# A nanobody against an E. coli adhesin regulatory protein

The starting design is a 119-residue nanobody set against an adhesin biosynthesis transcription regulatory family protein from Escherichia coli. All structures and outcomes here are computed predictions, untested by experiment.

Target: MRNFWKTNKKRYAYPGCMGAEQFDLLIDISAIHSEKVISALKDYYVTGLEPKDACKKNKVSMSYFSVSRNKLMLLNSLVASVARYYSPASV

Starting nanobody: QVQLVESGGGLVQAGGSLRLSCAASGSILYLGNTGWYRQAPGKQRELVATILRDGDTYYADSVKGRFTISRDNAKNTVYLQMNSLKPEDTAVYYCRHGSPRDGEPYDYWGQGTQVTVSS

Co-folded model of the target and the binder:
């Protein structure tokens, strides 16, 4: 069992957990192209709307939202895992 | 650990005003997004207002024009100014902050403050 994935999912999978700049970069490197689902994901991750409200506002099914959220959540976890290799050296 | 403490709730007549405060125990509010959520008895919790790290704001349609969210980074405090209060605004109001620390985002919640609007 890979406890790393469960731990990282929990840390990065809640409403309002992400800045707009981080969200935009993750979308840019993702395979997510639907403008409706991108708007719903931004409402969830950045603005802090609950999943039901984000989906209702953007006219996206909960299932499509959930699949797309899981894709982005995994991507964010991988980026977080490799981020230490891009940290500047201590001054 | 960082703590969020809400204050400013109470009983007020319809048409009145209240100002809620969310004070952080450390200088963290400028690092992320802060929101006010509310939950009335028997209803689902809903987002009321958010102030983003960059200062941009969001308001639920039910409170637009009546509520204003603001942040004072020097005081480590986020405010919710609530004007023209209605009985429908009666709820427990929660402050929430999401901010990265030690490379990990943290999800912080206050314990809530009761707002009761009488007709």
């Amino acid at each position: 069992m890979r406890n790393f994935w469960k731990t990282n999912k929990k840390r990065y999978a809640y409403p309002g957990c992400m800045g707009a700049e981080q969200f935009d970069l993750l979308i840019d490197i993702s395979a997510i192209h639907s403008e409706k689902v991108i708007s719903a994901l931004k409402d969830y991750y950045v603005t802090g709307l609950e999943p039901k409200d984000a989906c209702k506002k953007n006219k996206v099914s909960m299932s499509y939202f959930s699949v797309s959220r899981n894709k982005l959540m995994l991507l964010n976890s991988l980026v977080a895992s490799v981020a230490r290799y891009y940290s500047p050296a201590s001054v | 650990q960082v703590q969020l403490v809400e204050s400013g709730g109470g009983l007020v007549q319809a048409g009145g005003s209240l100002r809620l405060s969310c004070a952080a125990s450390g200088s963290i509010l400028y690092l992320g997004n802060t929101g006010w959520y509310r939950q009335a008895p028997g209803k689902q919790r809903e987002l009321v207002a958010t102030i983003l790290r960059d200062g941009d704001t969001y308001y639920a349609d039910s409170v637009k024009g009546r509520f204003t969210i603001s942040r004072d980074n020097a005081k480590n405090t986020v405010y919710l100014q609530m004007n023209s209060l209605k009985p429908e605004d009666t709820a427990v109001y929660y402050c929430r902050h999401g901010s990265p620390r030690d490379g990990e985002p943290y999800d912080y919640w206050g314990q809530g403050t009761q707002v009761t609007v009488s007709s």

Numbering runs sequentially along each chain, without an antibody scheme. The nanobody meets two stretches of the target. The first, target residues 45 to 52, lies against the framework and CDR2. Binder Tyr37 and Thr50 hydrogen-bond to its backbone, Leu47, Leu52 and Tyr58 pack against it, Gln44 hydrogen-bonds to target Lys52, and Arg45 forms a salt bridge with target Glu50.

The second, a loop spanning target residues 11 to 19, faces CDR3, which meets it through binder Arg96, Pro105, Tyr106 and Asp107. Asn33 in CDR1 bridges the two stretches, bonding to the backbone of target Met18 and Val46.

Each step makes substitutions in the working design, the best nanobody so far, and is compared with it.

## CDR3 and its neighbours along the target loop

Step 1 combines Pro100Ile and Asp107Ser, and prediction places the pair above the starting design. Pro100 has no consistent contact, whereas isoleucine lays its hydrophobic side chain against target Cys17 and Met18. Ser107 rests on target Tyr14 as the aspartate did. The new packing plausibly helps, but the pose also shifts and neither substitution is tested alone. Both enter the working design.

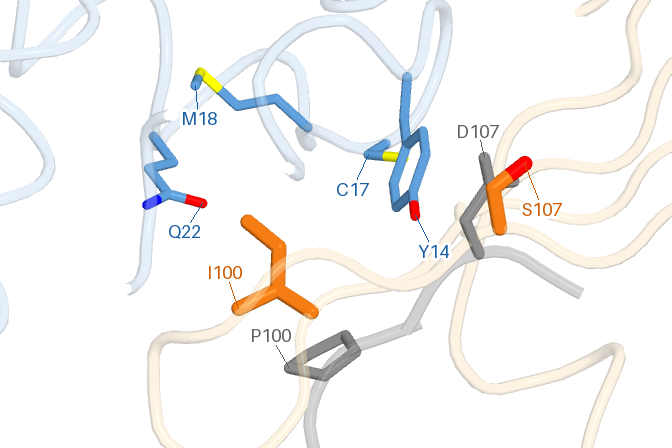
Pro100Ile and Asp107Ser near target Tyr14, Cys17, Met18 and Gln22, with old side chains gray, new ones orange and target residues blue. Here and below, any dashes link polar atoms that lie close in one sampled model; the text goes by what most predictions agree on, which may be fewer bonds.

In step 2, the binder carrying Tyr58Arg and Pro105Lys shows a large loss of predicted affinity. Tyr58 in CDR2 covers target Thr47 and Leu49, and Pro105 lies against target Tyr14 and Cys17. Flexible, charged side chains may suit these largely nonpolar patches poorly. The variant cannot be placed reliably on the target, so its contacts are unknown.

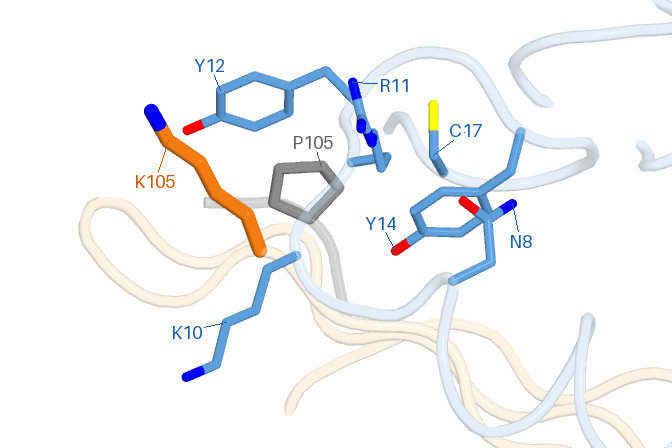
Pro105Lys near target Arg11, Tyr12, Tyr14 and Cys17.

Step 3, Arg96Gly with Ser107Lys, is expected to make a far poorer binder, with no dependable pose. Arg96, at the base of CDR3, both leans on target Pro15 and hydrogen-bonds to its backbone, and glycine has no side chain for either job. Lysine also brings bulk and charge to where Ser107 meets target Tyr14, so either change could be responsible.

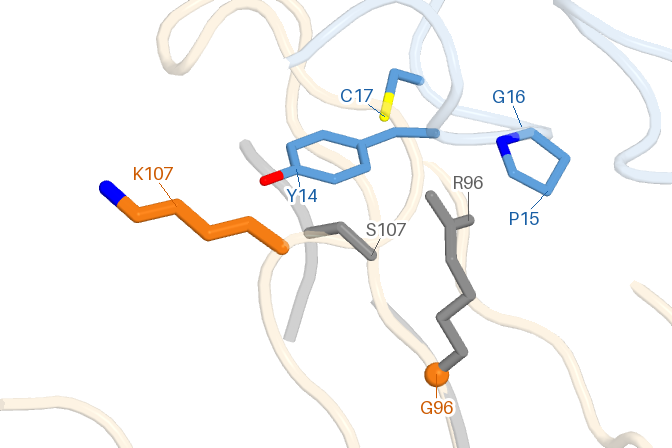
Arg96Gly and Ser107Lys overlaid on the earlier pose, beside target Tyr14 to Cys17.

Step 4 is Ile100Leu alone: probably a much worse binder. Ile100 sits against target Cys17 and Met18, yet its isomer yields no trustworthy placement. Greasiness alone is evidently not enough. Isoleucine branches closer to the backbone and may restrain CDR3 or fit this surface in a way leucine cannot.

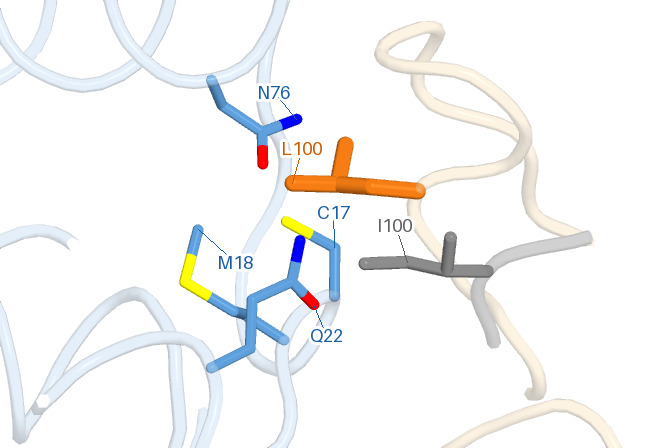
Ile100Leu near target Cys17, Met18, Gln22 and Asn76.

Step 5 examines Asn33Gln with Arg96Gly, and the computed result is a heavy loss with an uncertain pose. In the working design, Asn33 hydrogen-bonds to the backbone of target Gly16, Met18 and Val46. Glutamine carries the same amide one carbon farther out and might overshoot these partners, although losing Arg96 could explain the result by itself.

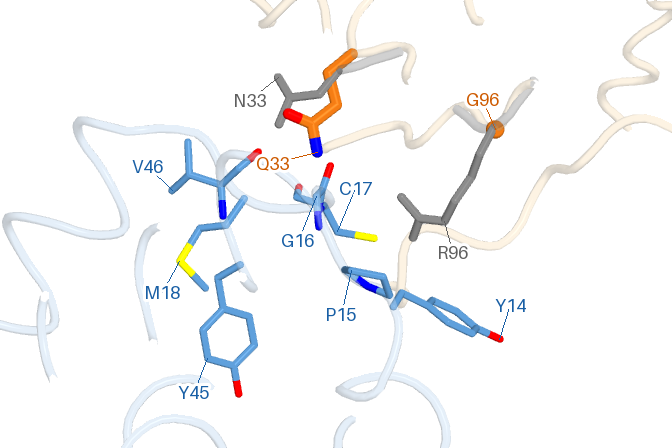
Asn33Gln and Arg96Gly overlaid on the earlier pose, near target Pro15, Gly16, Met18 and Val46.

Step 6 puts Arg96Asp in the binder, which is likely far poorer than the working design and has no reliable pose. This substitution isolates position 96. Aspartate is short, negative and unable to donate a hydrogen bond to a backbone carbonyl, so it presumably cannot replace arginine's hold on target Pro15.

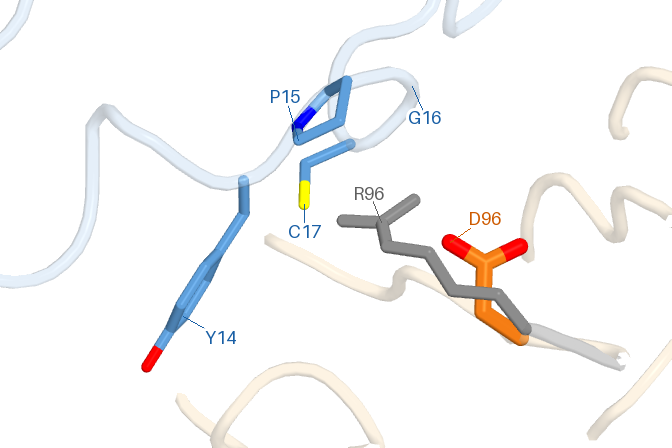
Arg96Asp overlaid on the earlier pose, beside target Tyr14 to Cys17.

In step 7, prediction places Arg96Val with Glu104Tyr far below the working design. Valine cannot supply arginine's hydrogen bond to target Pro15, and tyrosine lacks the charge that pairs Glu104 with target Arg11. Two polar links are given up at once, and the pose is too uncertain to show whether anything replaces them.

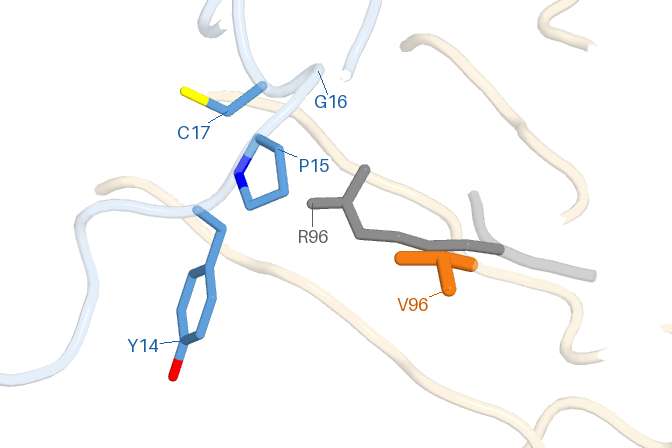
Arg96Val beside target Tyr14, Pro15, Gly16 and Cys17.

In step 8, the binder carrying Arg96Lys and Ile100Glu shows a steep drop in predicted affinity and no settled placement. Lysine keeps the positive charge near target Pro15 but lacks arginine's flat guanidinium group. Glutamate puts a charge where Ile100 meets target Cys17 and Met18. With both changed, we cannot tell whether lysine alone would serve.

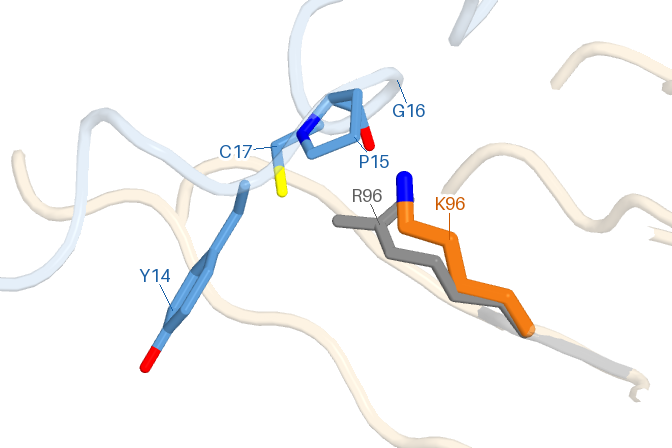
Arg96Lys overlaid on the earlier pose, near target Tyr14 to Cys17.

Step 9, Gly98Ser, is expected to make a better binder. Glycine only grazes target Gly16 and Cys17, while serine fits against both and hydrogen-bonds to the backbone of target Pro15. Binder Arg96 loses its own bond to that backbone but still leans on the proline. Since one bond replaces another, the gain may come from the closer fit. Ser98 joins the working design.

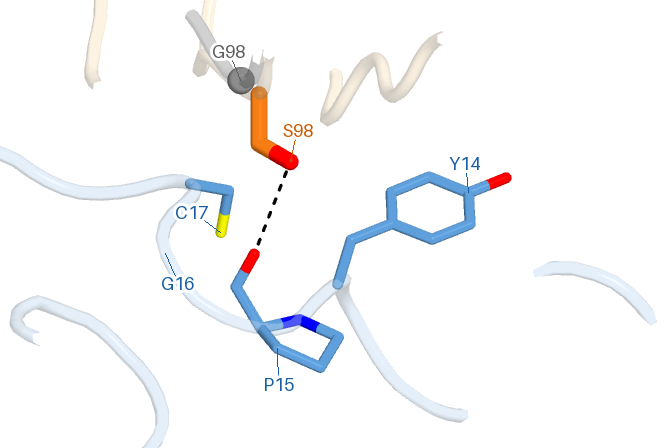
Gly98Ser beside target Tyr14, Pro15, Gly16 and Cys17.

Step 10 is Thr50Ile with Arg96Thr: probably a much worse binder, and one that cannot be positioned with confidence. Thr50 in CDR2 hydrogen-bonds to the backbone of target Thr47, and isoleucine has no hydroxyl to offer. Threonine at 96 may be too short to cover target Pro15. The pair could weaken the grip on both stretches.

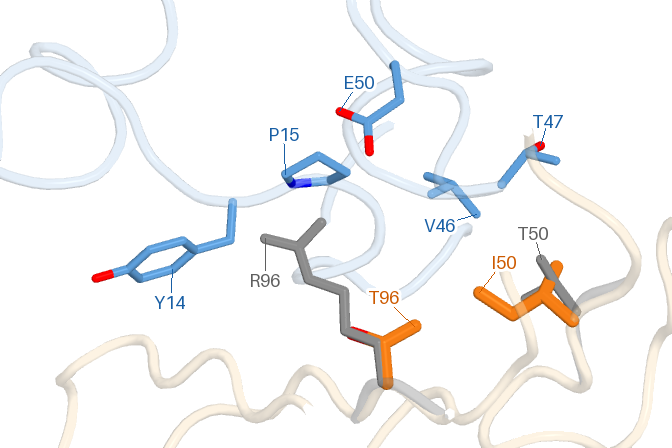
Thr50Ile and Arg96Thr overlaid on the earlier pose, near target Pro15, Val46, Thr47 and Glu50.

Step 11 examines Ser98Met, and the computed result is a large loss. Methionine still meets target Gly16 but gives up serine's bond to Pro15 and its contact with Cys17. Binder Ile100 also leaves target Met18, and binder Gly103 loses a backbone hydrogen bond to target Asn76. This spreading disruption suggests that a long side chain at 98 displaces CDR3.

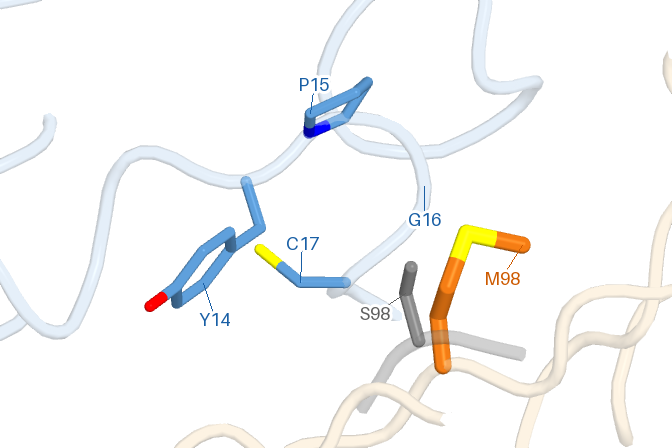
Ser98Met beside target Tyr14, Pro15, Gly16 and Cys17.

Step 12 puts Arg96Thr and Ser98Arg in the binder, which is likely far poorer than the working design. Moving the arginine two places along changes both side chains that hold target Pro15, and no credible pose emerges. Crowding at 98 would agree with the methionine result, though the change at 96 may contribute.

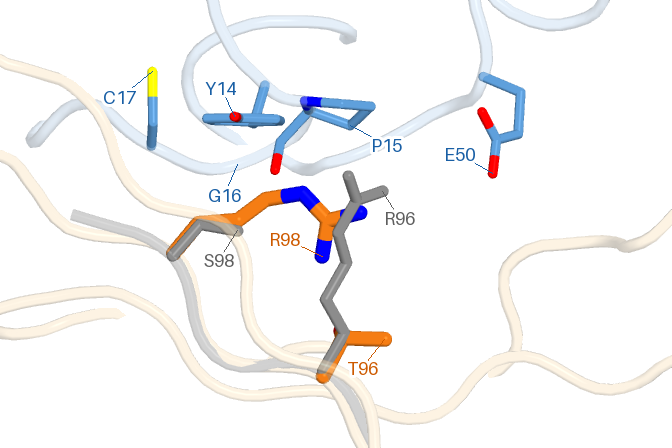
Ser98Arg and Arg96Thr overlaid on the earlier pose, near target Tyr14 to Cys17 and Glu50.

## The CDR3 tip and the surrounding contacts

In step 13, prediction places Tyr58Leu with Asp102Ile far below the working design, without a reliable pose. Leucine removes the aromatic ring resting on target Thr47. Asp102 only brushes target Ala80, but isoleucine there might alter how CDR3 turns. The two effects cannot be separated.

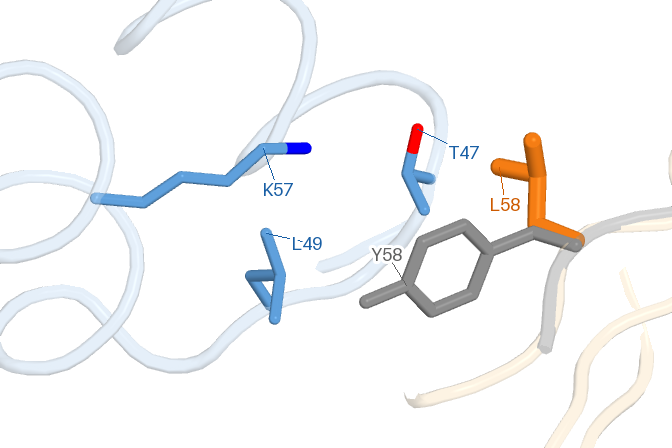
Tyr58Leu overlaid on the earlier pose, near target Thr47, Leu49 and Lys57.

In step 14, the binder carrying Glu104Asp shows a loss of predicted affinity. At this stage neither acid keeps a steady hold on the target, so direct contacts do not explain the result. Binder Ser98 does lose its contact with target Gly16, hinting at an effect on the shape of CDR3.

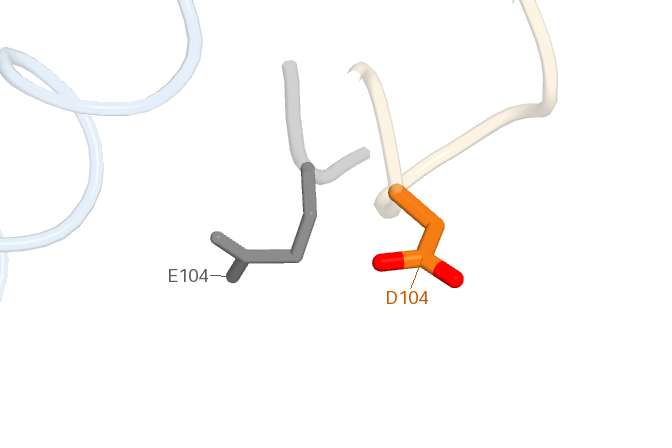
Glu104Asp with the old binder overlaid on the new pose and no target residue near enough to draw.

Step 15, Asp102Gly with Pro105Met, is expected to make a better binder. Pro105 lies on target Ala13 and Tyr14, whereas methionine reaches target Ala13, Cys17, Tyr45, Met73 and Asn76. Its flexible, nonpolar chain thus spans the loop and neighbouring helices. Gly102 only skims target Asn76 and Ala80. Elsewhere, binder Arg96 gains a salt bridge with target Glu50, and binder Gly103 loses its bond to target Asn76. Methionine's packing is an appealing explanation, but glycine's flexibility may also matter. Both are carried forward.

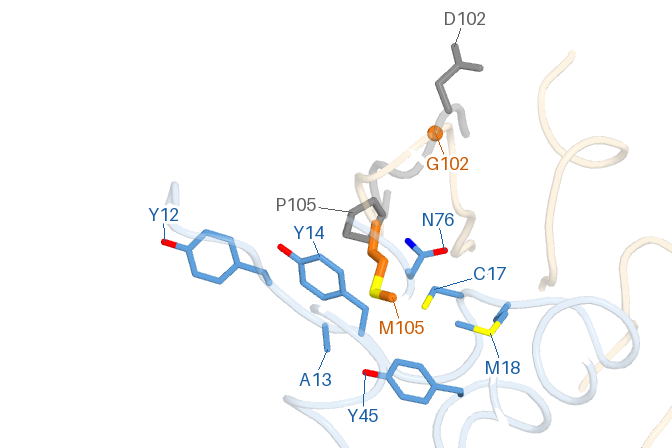
Pro105Met and Asp102Gly near target Ala13, Tyr14, Cys17, Tyr45 and Asn76.

Step 16 is Arg96Phe with Ser107Asp: probably a much worse binder, with an unresolved pose. Phenylalanine might cover target Pro15 but cannot pair with target Glu50. Aspartate restores the starting residue beside target Tyr14. Because the starting design accommodates it, suspicion falls more on position 96, though neither change is isolated.

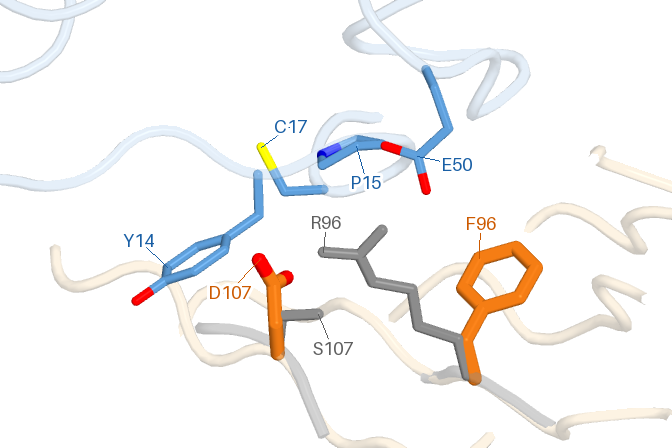
Arg96Phe and Ser107Asp overlaid on the earlier pose, near target Tyr14, Pro15, Cys17 and Glu50.

Step 17 examines Ser99Trp with Gly103Thr, and the computed result is a loss. Tryptophan, despite its size, makes only the glancing contact with target Cys17 that serine did. Threonine settles on target Ser77, replacing glycine's light contacts, and binder Gly102 gains a backbone hydrogen bond to target Asn76. However, binder Glu104 loses the salt bridge it has by now regained with target Arg11, and Met105 comes away from target Asn76. The new contacts apparently do not repay these losses.

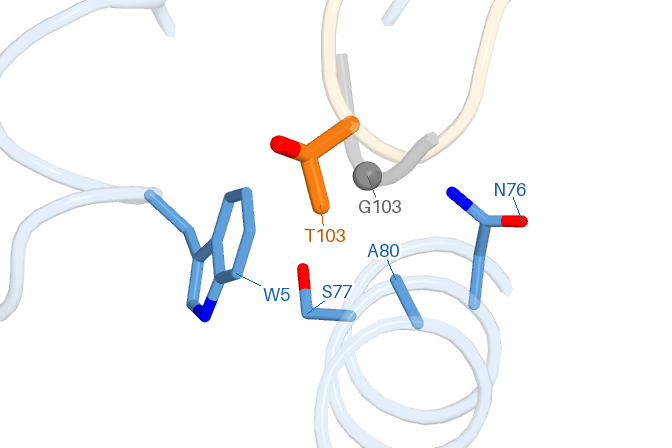
Gly103Thr near target Trp5, Asn76, Ser77 and Ala80.

Step 18 puts Thr50Tyr and Ile100Leu in the binder, which is likely far poorer than the working design and cannot be placed dependably. Tyrosine carries its hydroxyl much farther out than threonine, perhaps too far for the bond to target Thr47. Ile100 now pairs backbone to backbone with target Cys17 and rests on target Gln22. Leucine there already fares badly alone in step 4, so this says little about Tyr50.

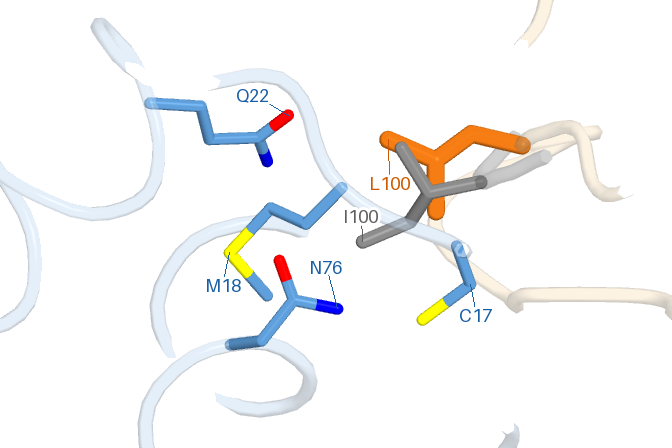
Ile100Leu overlaid on the earlier pose, near target Cys17, Met18, Gln22 and Asn76.

In step 19, prediction places Ser99Asn about level with the working design. Both small polar residues merely graze target Cys17, which suggests that this side chain contributes little. Binder Glu104 gains some packing against target Arg11 without a clear benefit, and Ser99 stays.

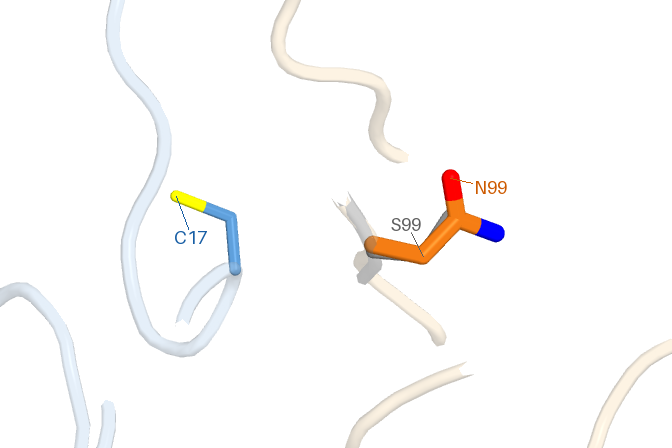
Ser99Asn beside target Cys17.

## The interface as a whole

The best design overall comes from step 15 and carries Gly98Ser, Pro100Ile, Asp102Gly, Pro105Met and Asp107Ser, all in CDR3. It is predicted to bind far better than the start, with a confidently modelled interface.

Final nanobody: QVQLVESGGGLVQAGGSLRLSCAASGSILYLGNTGWYRQAPGKQRELVATILRDGDTYYADSVKGRFTISRDNAKNTVYLQMNSLKPEDTAVYYCRHSSIRGGEMYSYWGQGTQVTVSS

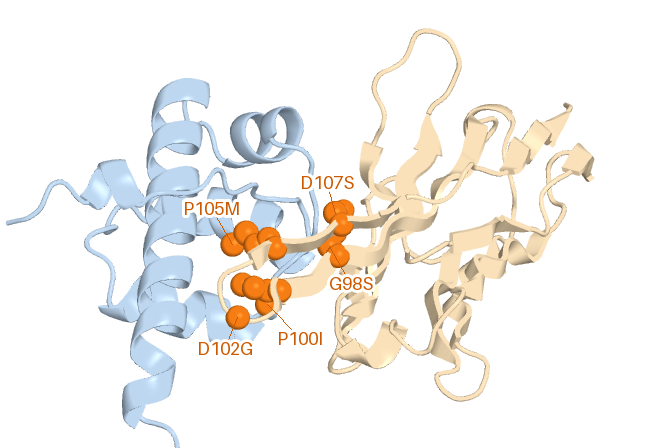
The final complex, with the target pale blue, the binder pale orange and side chains that differ from the start as orange spheres.

The predictions favor a CDR3 closely fitted to the target loop. That means serine at 98, small enough to lie against target Gly16 and Cys17 while bonding to Pro15, and isoleucine at 100 beside target Cys17 and Gln22. Methionine at 105, favored together with glycine at 102, reaches toward target Tyr45 and Met73. Ser107 rests on target Tyr14, while position 99 accepts serine or asparagine.

They also favor keeping the charged partners: binder Arg45 and Arg96 for target Glu50, and binder Glu104 for target Arg11. Every variant lacking Arg96 is predicted to be much worse, although only aspartate is tested alone. The rest of the interface rests on binder Asn33, Tyr37 and Thr50, which bond to the target's backbone, and Leu47, Leu52 and Tyr58, which cover target Val46 to Leu49. These are either untested or changed only in pairs, so their individual importance is less certain.

The predictions argue against long side chains at 98, against replacing Arg96, and against assuming that a similar residue will do: both Ile100Leu and Glu104Asp lower the expected affinity on their own.